# Mutating a nanobody against a DUF3221 domain-containing protein

The starting design is a 123-residue nanobody (VHH) directed at a DUF3221 domain-containing protein from Paenibacillaceae. All structures and outcomes below are computed predictions, and none has been tested by experiment.

Target sequence: MYRFLVILILVILLSSCNKTNGEEFTISGKVTAIDAKNHYVYVDNQGPIKYKDYNELEIGQRVTFVLYSKSKDDLWDPKLIKIKSFKSP

Starting design: QVQLQESGGGLVQAGGSLRLSCTASGRTISDFSVGWFRQAPGKEREFVATVSRSGSSTDYADSVKGRFTISRDNAKNTVYLQMNSLKPEDTAVYYCAALSFSPSSRREAKFYWGQGTQVTVSS

Here is the predicted structure of the unmutated complex.
Amino acid sequence: MYRFLVILILVILLSSCNKTNGEEFTISGKVTAIDAKNHYVYVDNQGPIKYKDYNELEIGQRVTFVLYSKSKDDLWDPKLIKIKSFKSP
Amino acid sequence: QVQLQESGGGLVQAGGSLRLSCTASGRTISDFSVGWFRQAPGKEREFVATVSRSGSSTDYADSVKGRFTISRDNAKNTVYLQMNSLKPEDTAVYYCAALSFSPSSRREAKFYWGQGTQVTVSS
């Protein structure tokens, strides 16, 4: 009984094979730059990270971003990197 | 640990071309997604171009799209930035960066920066 359900699930997964992105990664450190025009934040010179609340941050503030990429190839691309969560101690 | 060294910068006239190289040591560049960034005096460091580990995916800042091409040669442990139709606004120190980007969840990403190479475009 379970084996027929597994086969059905595999058929469904084959029809949706384009959704393999979303690997999570973390960038932590100090805010080193803010680009108000593009809403970019840089953490230990890492970025750009597009962040909607960029204007609430200060240079030198310690932050942690949990990000994910929509790219299968692990491409660091500001257009494809999305924020899952944000923390500031 | 990886060390990156840029080369190929210099003085060029507007409309000219220049090719930058970013060579890795300590580790193979094939382990990393690589980007080019630039910083003009008094400005913030700006994204220019990026290439995936395999070289199959690239992207560019709007200001350089159509003029600059990023590529990689993993056998030579090197990433290139071909810059055509250069403008005075392209004058900056250019940096390459290698990003450790593990598909494992919760892995901390790290940028490894080169020392930079000066590009000066005269009018």
């Amino acid at each position: 009984m379970y084996r027929f359900l597994v086969i059905l699930i595999l058929v469904i997964l084959l029809s949706s094979c384009n959704k393999t992105n979303g690997e999570e990664f973390t960038i932590s450190g100090k805010v080193t730059a803010i680009d108000a025009k593009n809403h970019y934040v840089y953490v230990d010179n890492q970025g750009p990270i597009k962040y909607k609340d960029y204007n609430e941050l200060e240079i030198g503030q310690r932050v942690t971003f949990v990000l994910y990429s929509k790219s299968k190839d692990d491409l660091w691309d500001p257009k494809l990197i999305k924020i899952k969560s944000f923390k500031s101690p | 640990q990886v060390q990156l060294q840029e080369s190929g910068g210099g003085l060029v006239q507007a409309g000219g071309s220049l090719r930058l190289s970013c060579t890795a040591s300590g580790r193979t560049i094939s382990d990393f997604s690589v980007g080019w960034f630039r910083q003009a005096p008094g400005k913030e460091r700006e994204f220019v171009a990026t290439v995936s580990r395999s070289g199959s995916s690239t992207d560019y800042a709007d200001s350089v799209k159509g003029r600059f091409t990023i590529s990689r040669d993993n056998a030579k442990n090197t990433v290139y930035l071909q810059m055509n139709s250069l403008k005075p606004e392209d004058t900056a120190v250019y940096y390459c960066a290698a990003l450790s980007f593990s598909p494992s969840s919760r892995r901390e990403a790290k940028f490894y920066w080169g020392q930079g190479t000066q590009v000066t475009v005269s009018s």

Residues are numbered sequentially along each chain, without an antibody numbering scheme.

The nanobody sits mainly on the target loop from Asp73 to Lys79. In CDR2, Ser52, Ser54 and Ser56 hydrogen-bond to target Asp73, while Arg53 and Asp59 form salt bridges with target Asp74 and Lys79, respectively. Binder Ser33 and Thr50 hydrogen-bond to the backbone of target Trp76, and Leu99 and Phe111 of CDR3 lie against that tryptophan. CDR3 also pairs with the backbone of target Thr26, and the framework meets target Tyr42, Pro48 and Pro78.

Each trial is built on the working design, the best so far, and compared with it.

## Trial 1: S33G + L99M + S100D + S104G

Predicted affinity increases, and the variant becomes the working design. In CDR1, Gly33 gives up the serine's hydrogen bond to target Trp76 and only grazes target Asp74. In CDR3, Met99 rests on target Trp76 as the leucine did, and position 100 still has no stable contact. Gly104 makes backbone hydrogen bonds with target Gly22 and Glu24, where the serine only brushed the surface, and binder Phe101 gains contact with target Leu75. Glycine's flexibility may help CDR3 settle, but no single mutation can be credited.

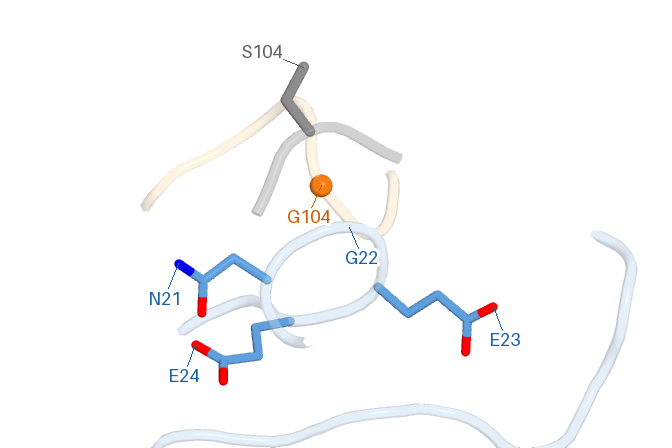
S104G beside target Asn21, Gly22, Glu23 and Glu24, with the old side chain in gray, the new one in orange and target residues in blue. The close-ups each come from a single predicted structure, whose polar contacts are dashed; the discussion ignores those that don't recur across predictions.

## Trial 2: S102L

The calculation disfavors this CDR3 mutation, so Ser102 stays. The serine has no lasting target contact, and leucine only skims target Glu24 and Phe25. Framework Glu44 also loses contact with target Ile34. A plausible reading is that the hydrophobic side chain finds nowhere to bury itself.

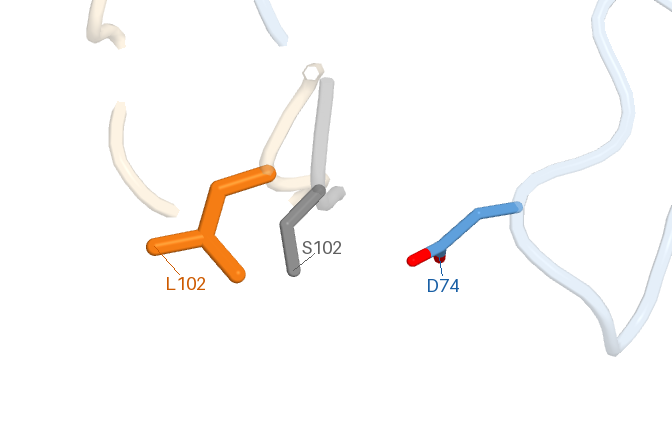
S102L shown with target Asp74.

## Trial 3: S56K

Predicted affinity is essentially unchanged, and the mutation is not kept. Ser56 in CDR2 hydrogen-bonds to target Asp73, whereas lysine hardly reaches it and forms no salt bridge despite its opposite charge. Binder Ser54 and the backbone of Ser57 pick up hydrogen bonds to that aspartate, which may offset the loss.

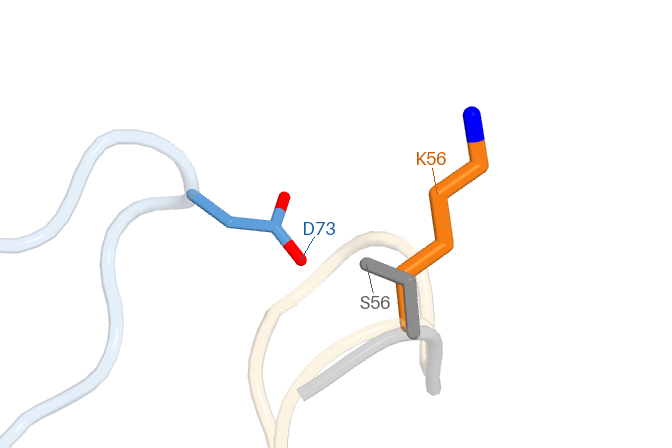
S56K next to target Asp73.

## Trial 4: T50L

Predicted affinity is far lower, so Thr50 is retained. This CDR2 threonine lies against target Leu75 and Trp76 and hydrogen-bonds to the Trp76 backbone. With leucine, the complex cannot be placed reliably, so there are no new contacts to read. Leucine is larger and lacks a hydroxyl, and either difference could matter in a close-fitting site.

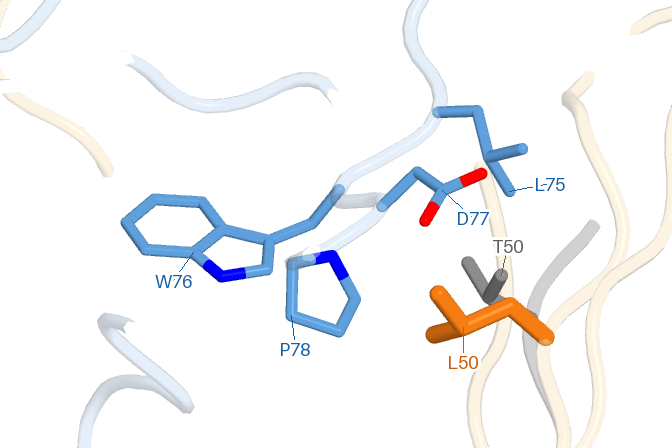
T50L with target Leu75, Trp76, Asp77 and Pro78.

## Trial 5: G33A

Adding a methyl group here is predicted to diminish binding, and Gly33 stays. Both glycine and alanine make only marginal contact with target Asp74. Elsewhere, binder Ser57 leaves target Leu75, while framework Glu44 and Arg45 gain contacts with target Asp35 and Tyr42. These shifts do not clearly explain the result, though CDR1 may have little room to spare.

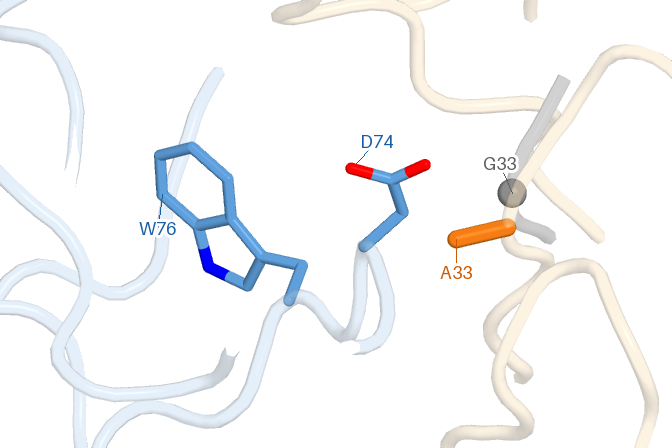
G33A near target Asp74 and Trp76.

## Trial 6: D59N

This mutation is predicted to boost binding greatly and joins the working design. Asp59 in CDR2 forms a salt bridge with target Lys79 but also presses against the like charge of target Asp77. Asparagine stays against that aspartate and hydrogen-bonds to the lysine. Relief of repulsion probably outweighs the lost salt bridge, since the neutral amide keeps nearly the same shape.

The framework shifts too. Binder Phe47 trades contact with target Pro78 for a backbone hydrogen bond to target Tyr42, and binder Arg45 settles against target Asn45.

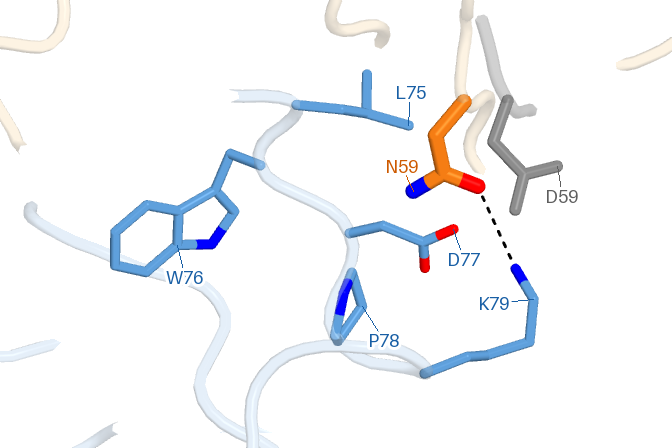
D59N alongside the target stretch from Leu75 to Lys79.

## Trial 7: R53Y + G55Y + S57W + R107L

Predicted affinity decreases sharply, and all four mutations are dropped. In the working design, Arg53 has a backbone hydrogen bond with target Asp73 and a salt bridge with target Asp74. Binder Gly55 grazes target Asp73, binder Ser57 rests on target Leu75, and the backbone of Arg107 in CDR3 pairs with target Thr26. The variant has no dependable binding geometry. Crowding aromatic rings against an acidic loop while removing a salt bridge is a plausible cause, but the individual effects cannot be separated.

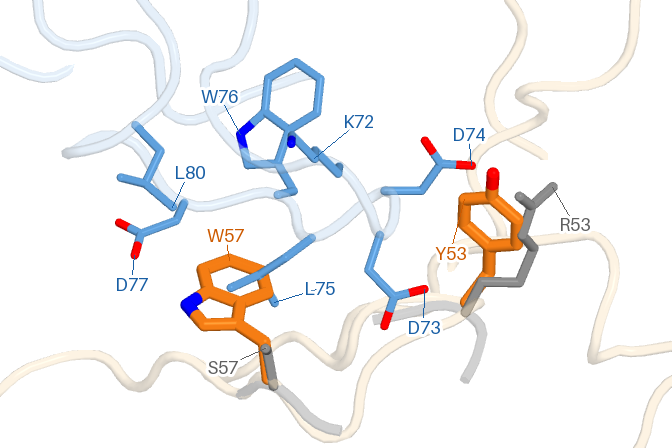
R53Y and S57W laid onto the earlier design's pose, with target Lys72 through Asp77 and Leu80.

## Trial 8: S52G

The calculation favors glycine here, and it is carried forward. Ser52 in CDR2 hydrogen-bonds to target Asp73 and lies against target Leu75, while glycine touches this loop only lightly. Its neighbors rearrange: Ser57 and the backbone of Arg53 gain hydrogen bonds to target Asp73, and Ser56 loses its own. Binder Phe101 also gains contact with target Ser69. Removing the side chain may let CDR2 fit more comfortably around the aspartate.

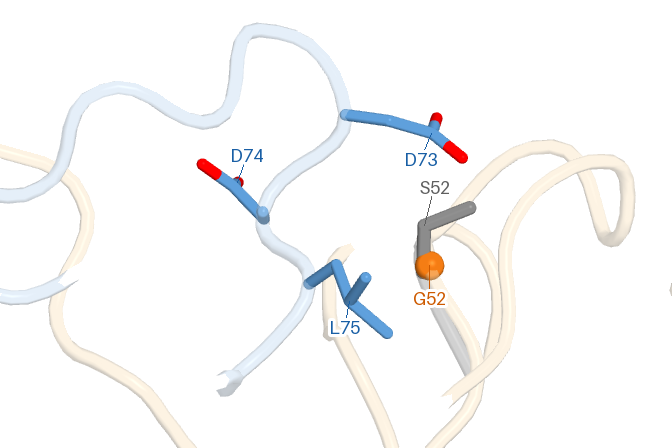
S52G facing target Asp73, Asp74 and Leu75.

## Trial 9: T50R

Arginine is strongly disfavored by the calculation, and Thr50 remains. Like threonine, it contacts target Trp76 and hydrogen-bonds to its backbone, and it also reaches target Asp74. However, binder Arg53 loses its salt bridge with that aspartate, and binder Ser57 loses its hydrogen bond to target Asp73. The long side chain appears to displace its neighbors' interactions. Together with T50L, this suggests a size limit at position 50.

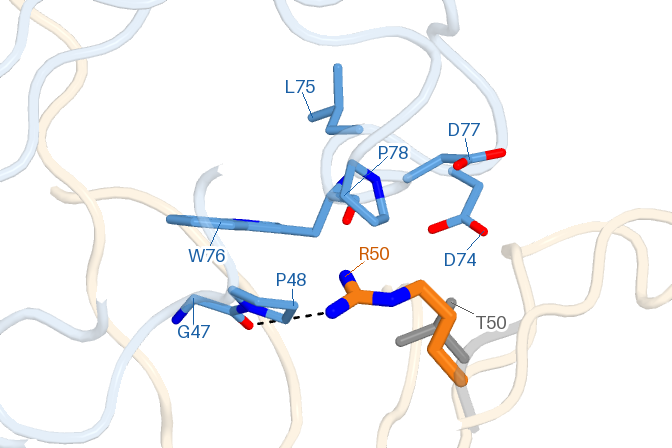
R50 in place of T50, with target Gly47, Pro48 and Asp74 through Pro78.

## Trial 10: V51Y

Predicted affinity is lower, so the working design keeps Val51. This CDR2 valine only brushes target Asp74 and Leu75, and tyrosine brushes Leu75 alone. Binder Arg53 no longer lies against target Asp74, and binder Glu108 leaves target Ile27. Position 51 usually points into a nanobody's own core, so the ring may disturb the support for CDR2.

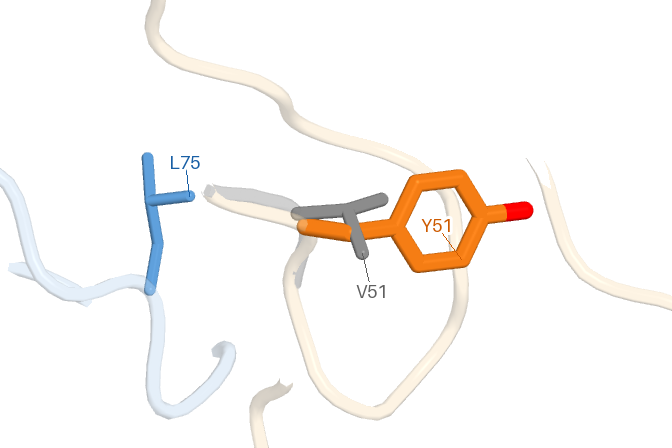
V51Y close to target Leu75.

## Trial 11: G33H

Predicted affinity falls steeply, and the mutation is discarded. Where glycine scarcely meets target Asp74, histidine lies against it and hydrogen-bonds to its backbone. Binder Ser57 also gains contacts with target Asp73 and Leu75, but the backbones of binder Arg53 and Ser54 lose hydrogen bonds to that Asp73. The ring seems to gain its contacts at the expense of CDR2. Its larger penalty compared with alanine fits a site with little free space.

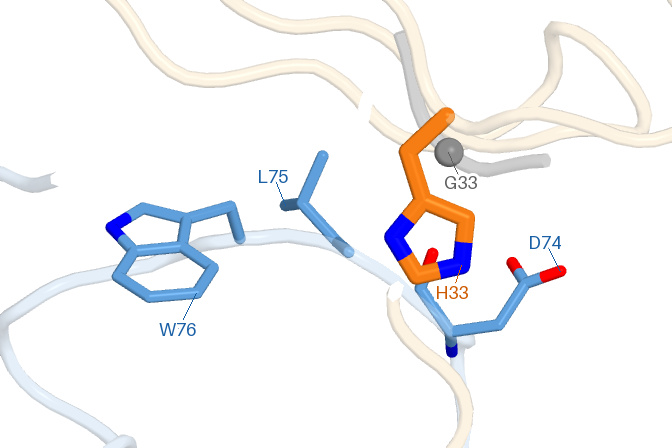
G33H with target Asp74, Leu75 and Trp76.

## Trial 12: G104P

The calculation shows no clear preference, so Gly104 stays. In the current working design, this CDR3 glycine only skims target Glu23, and proline similarly skims Glu24. Binder Pro103 and Glu108 lose contact with target Glu23 and Ile27, respectively, while binder Ser57 regains target Leu75. The tolerance for rigid proline suggests that glycine's flexibility is not essential here.

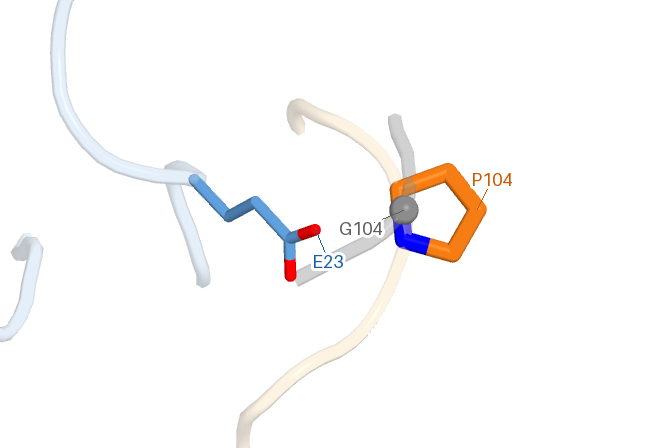
G104P beside target Glu23.

## Trial 13: T50L + T58G + S105T + F111M

This combination is predicted to diminish binding severely and is not adopted. Beforehand, binder Thr50 holds target Trp76, and binder Phe111 lies against target Gln46 and Trp76, with a backbone hydrogen bond to the glutamine. Binder Thr58 and Ser105 only graze target Leu75 and Glu24, respectively. Afterward, no trustworthy arrangement of the complex emerges. T50L alone had the same effect in trial 4 and could account for this result, leaving the other mutations unresolved.

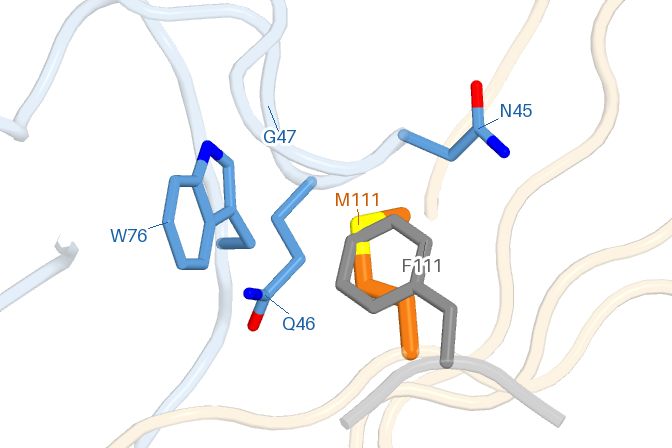
F111M with target Asn45, Gln46, Gly47 and Trp76.

## Trial 14: A109I

Predicted affinity holds about level, and Ala109 is retained. Both residues at this CDR3 position rest on target Phe25 and Ile27 and pair with the backbone of target Thr26. Binder Lys110 gains a hydrogen bond to the backbone of target Ser28, while binder Glu108 loses target Ile27. The backbone pairing may matter more than extra hydrophobic bulk.

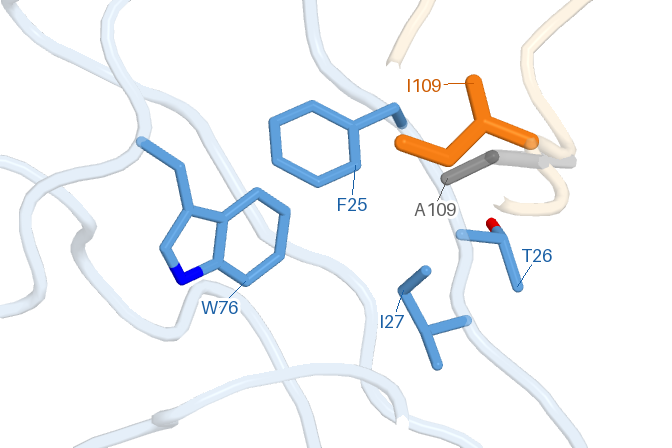
A109I against target Phe25, Thr26, Ile27 and Trp76.

## Trial 15: T50S + S54K + S57R + R106K

The set is roughly neutral in the calculation and is not carried forward. Binder Ser50 preserves the threonine's contact and hydrogen bond with target Trp76. Binder Lys54 and Arg57 lose the serines' hydrogen bonds to target Asp73 without forming salt bridges. In CDR3, Lys106 keeps the salt bridge with target Glu24 and touches target Asn21, but loses the backbone pairing with Glu24.

New hydrogen bonds from binder Arg53 and Asn59 to the backbones of target Lys72 and Trp76 may compensate. Serine appears acceptable at position 50, although it is not tested alone.

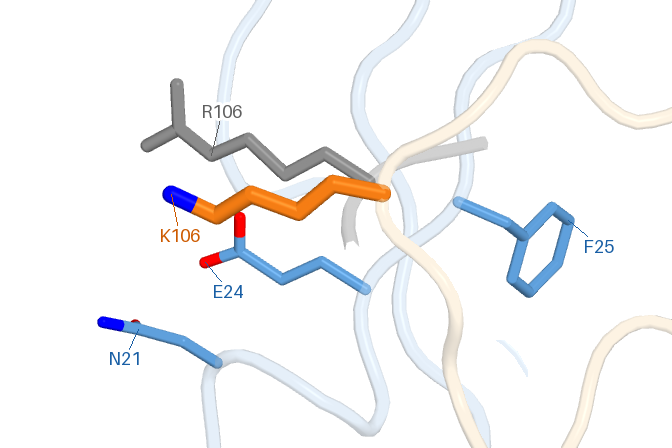
R106K near target Asn21, Glu24 and Phe25.

## Trial 16: R106Y

Predicted affinity hardly moves, and Arg106 stays. The arginine has both a salt bridge and a backbone hydrogen bond with target Glu24, whereas tyrosine only brushes target Glu24 and Thr26. Those bonds apparently contribute little overall, perhaps because they compete with water at the edge of the interface.

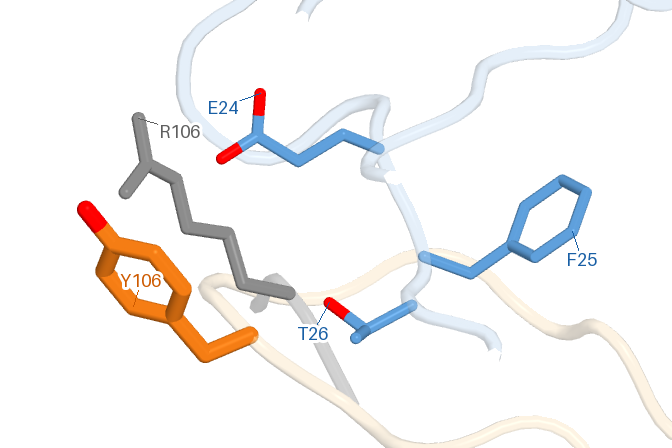
R106Y with target Glu24, Phe25 and Thr26.

## The resulting design

The best design carries S33G + S52G + D59N + L99M + S100D + S104G, from trials 1, 6 and 8. Its predicted affinity is far higher than that of the starting design, and its interface is modelled with confidence.

Final design: QVQLQESGGGLVQAGGSLRLSCTASGRTISDFGVGWFRQAPGKEREFVATVGRSGSSTNYADSVKGRFTISRDNAKNTVYLQMNSLKPEDTAVYYCAAMDFSPGSRREAKFYWGQGTQVTVSS

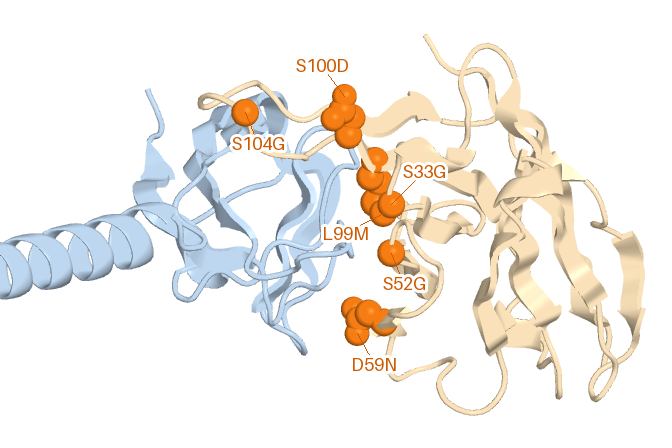
The whole final complex, with the target in pale blue, the binder in pale orange and side chains that differ from the start as orange spheres.

## What this target wants from a binder

The predictions favor a close fit to the target loop from Asp73 to Lys79. Binder position 50 suits a small hydroxyl-bearing side chain that bonds to the target Trp76 backbone, and glycine is preferred at positions 33 and 52. Binder Arg53 pairs with target Asp74, while its backbone and the serines at 54 and 57 hold target Asp73. At binder position 59, neutral asparagine is favored between target Asp77 and Lys79.

In the modelled complex, the hydrophobic CDR3 residues Met99, Phe101 and Phe111 cover target Trp76, and the backbones at binder positions 107 and 109 pair with target Thr26. Framework Phe47 rests on target Tyr42 and Pro48. These contacts look worth preserving, although the trials do not isolate their contributions. Binder positions 56, 104, 106 and 109 tolerate the substitutions tried, without predicted gain.

The calculation argues against extra bulk at binder positions 33, 50, 51 and 102, and against a negative charge beside target Asp77. Adding positive charge near the acidic loop brings no predicted benefit in these trials, and a new contact is disfavored when it comes with a weakened CDR2 hold on target Asp73 and Asp74.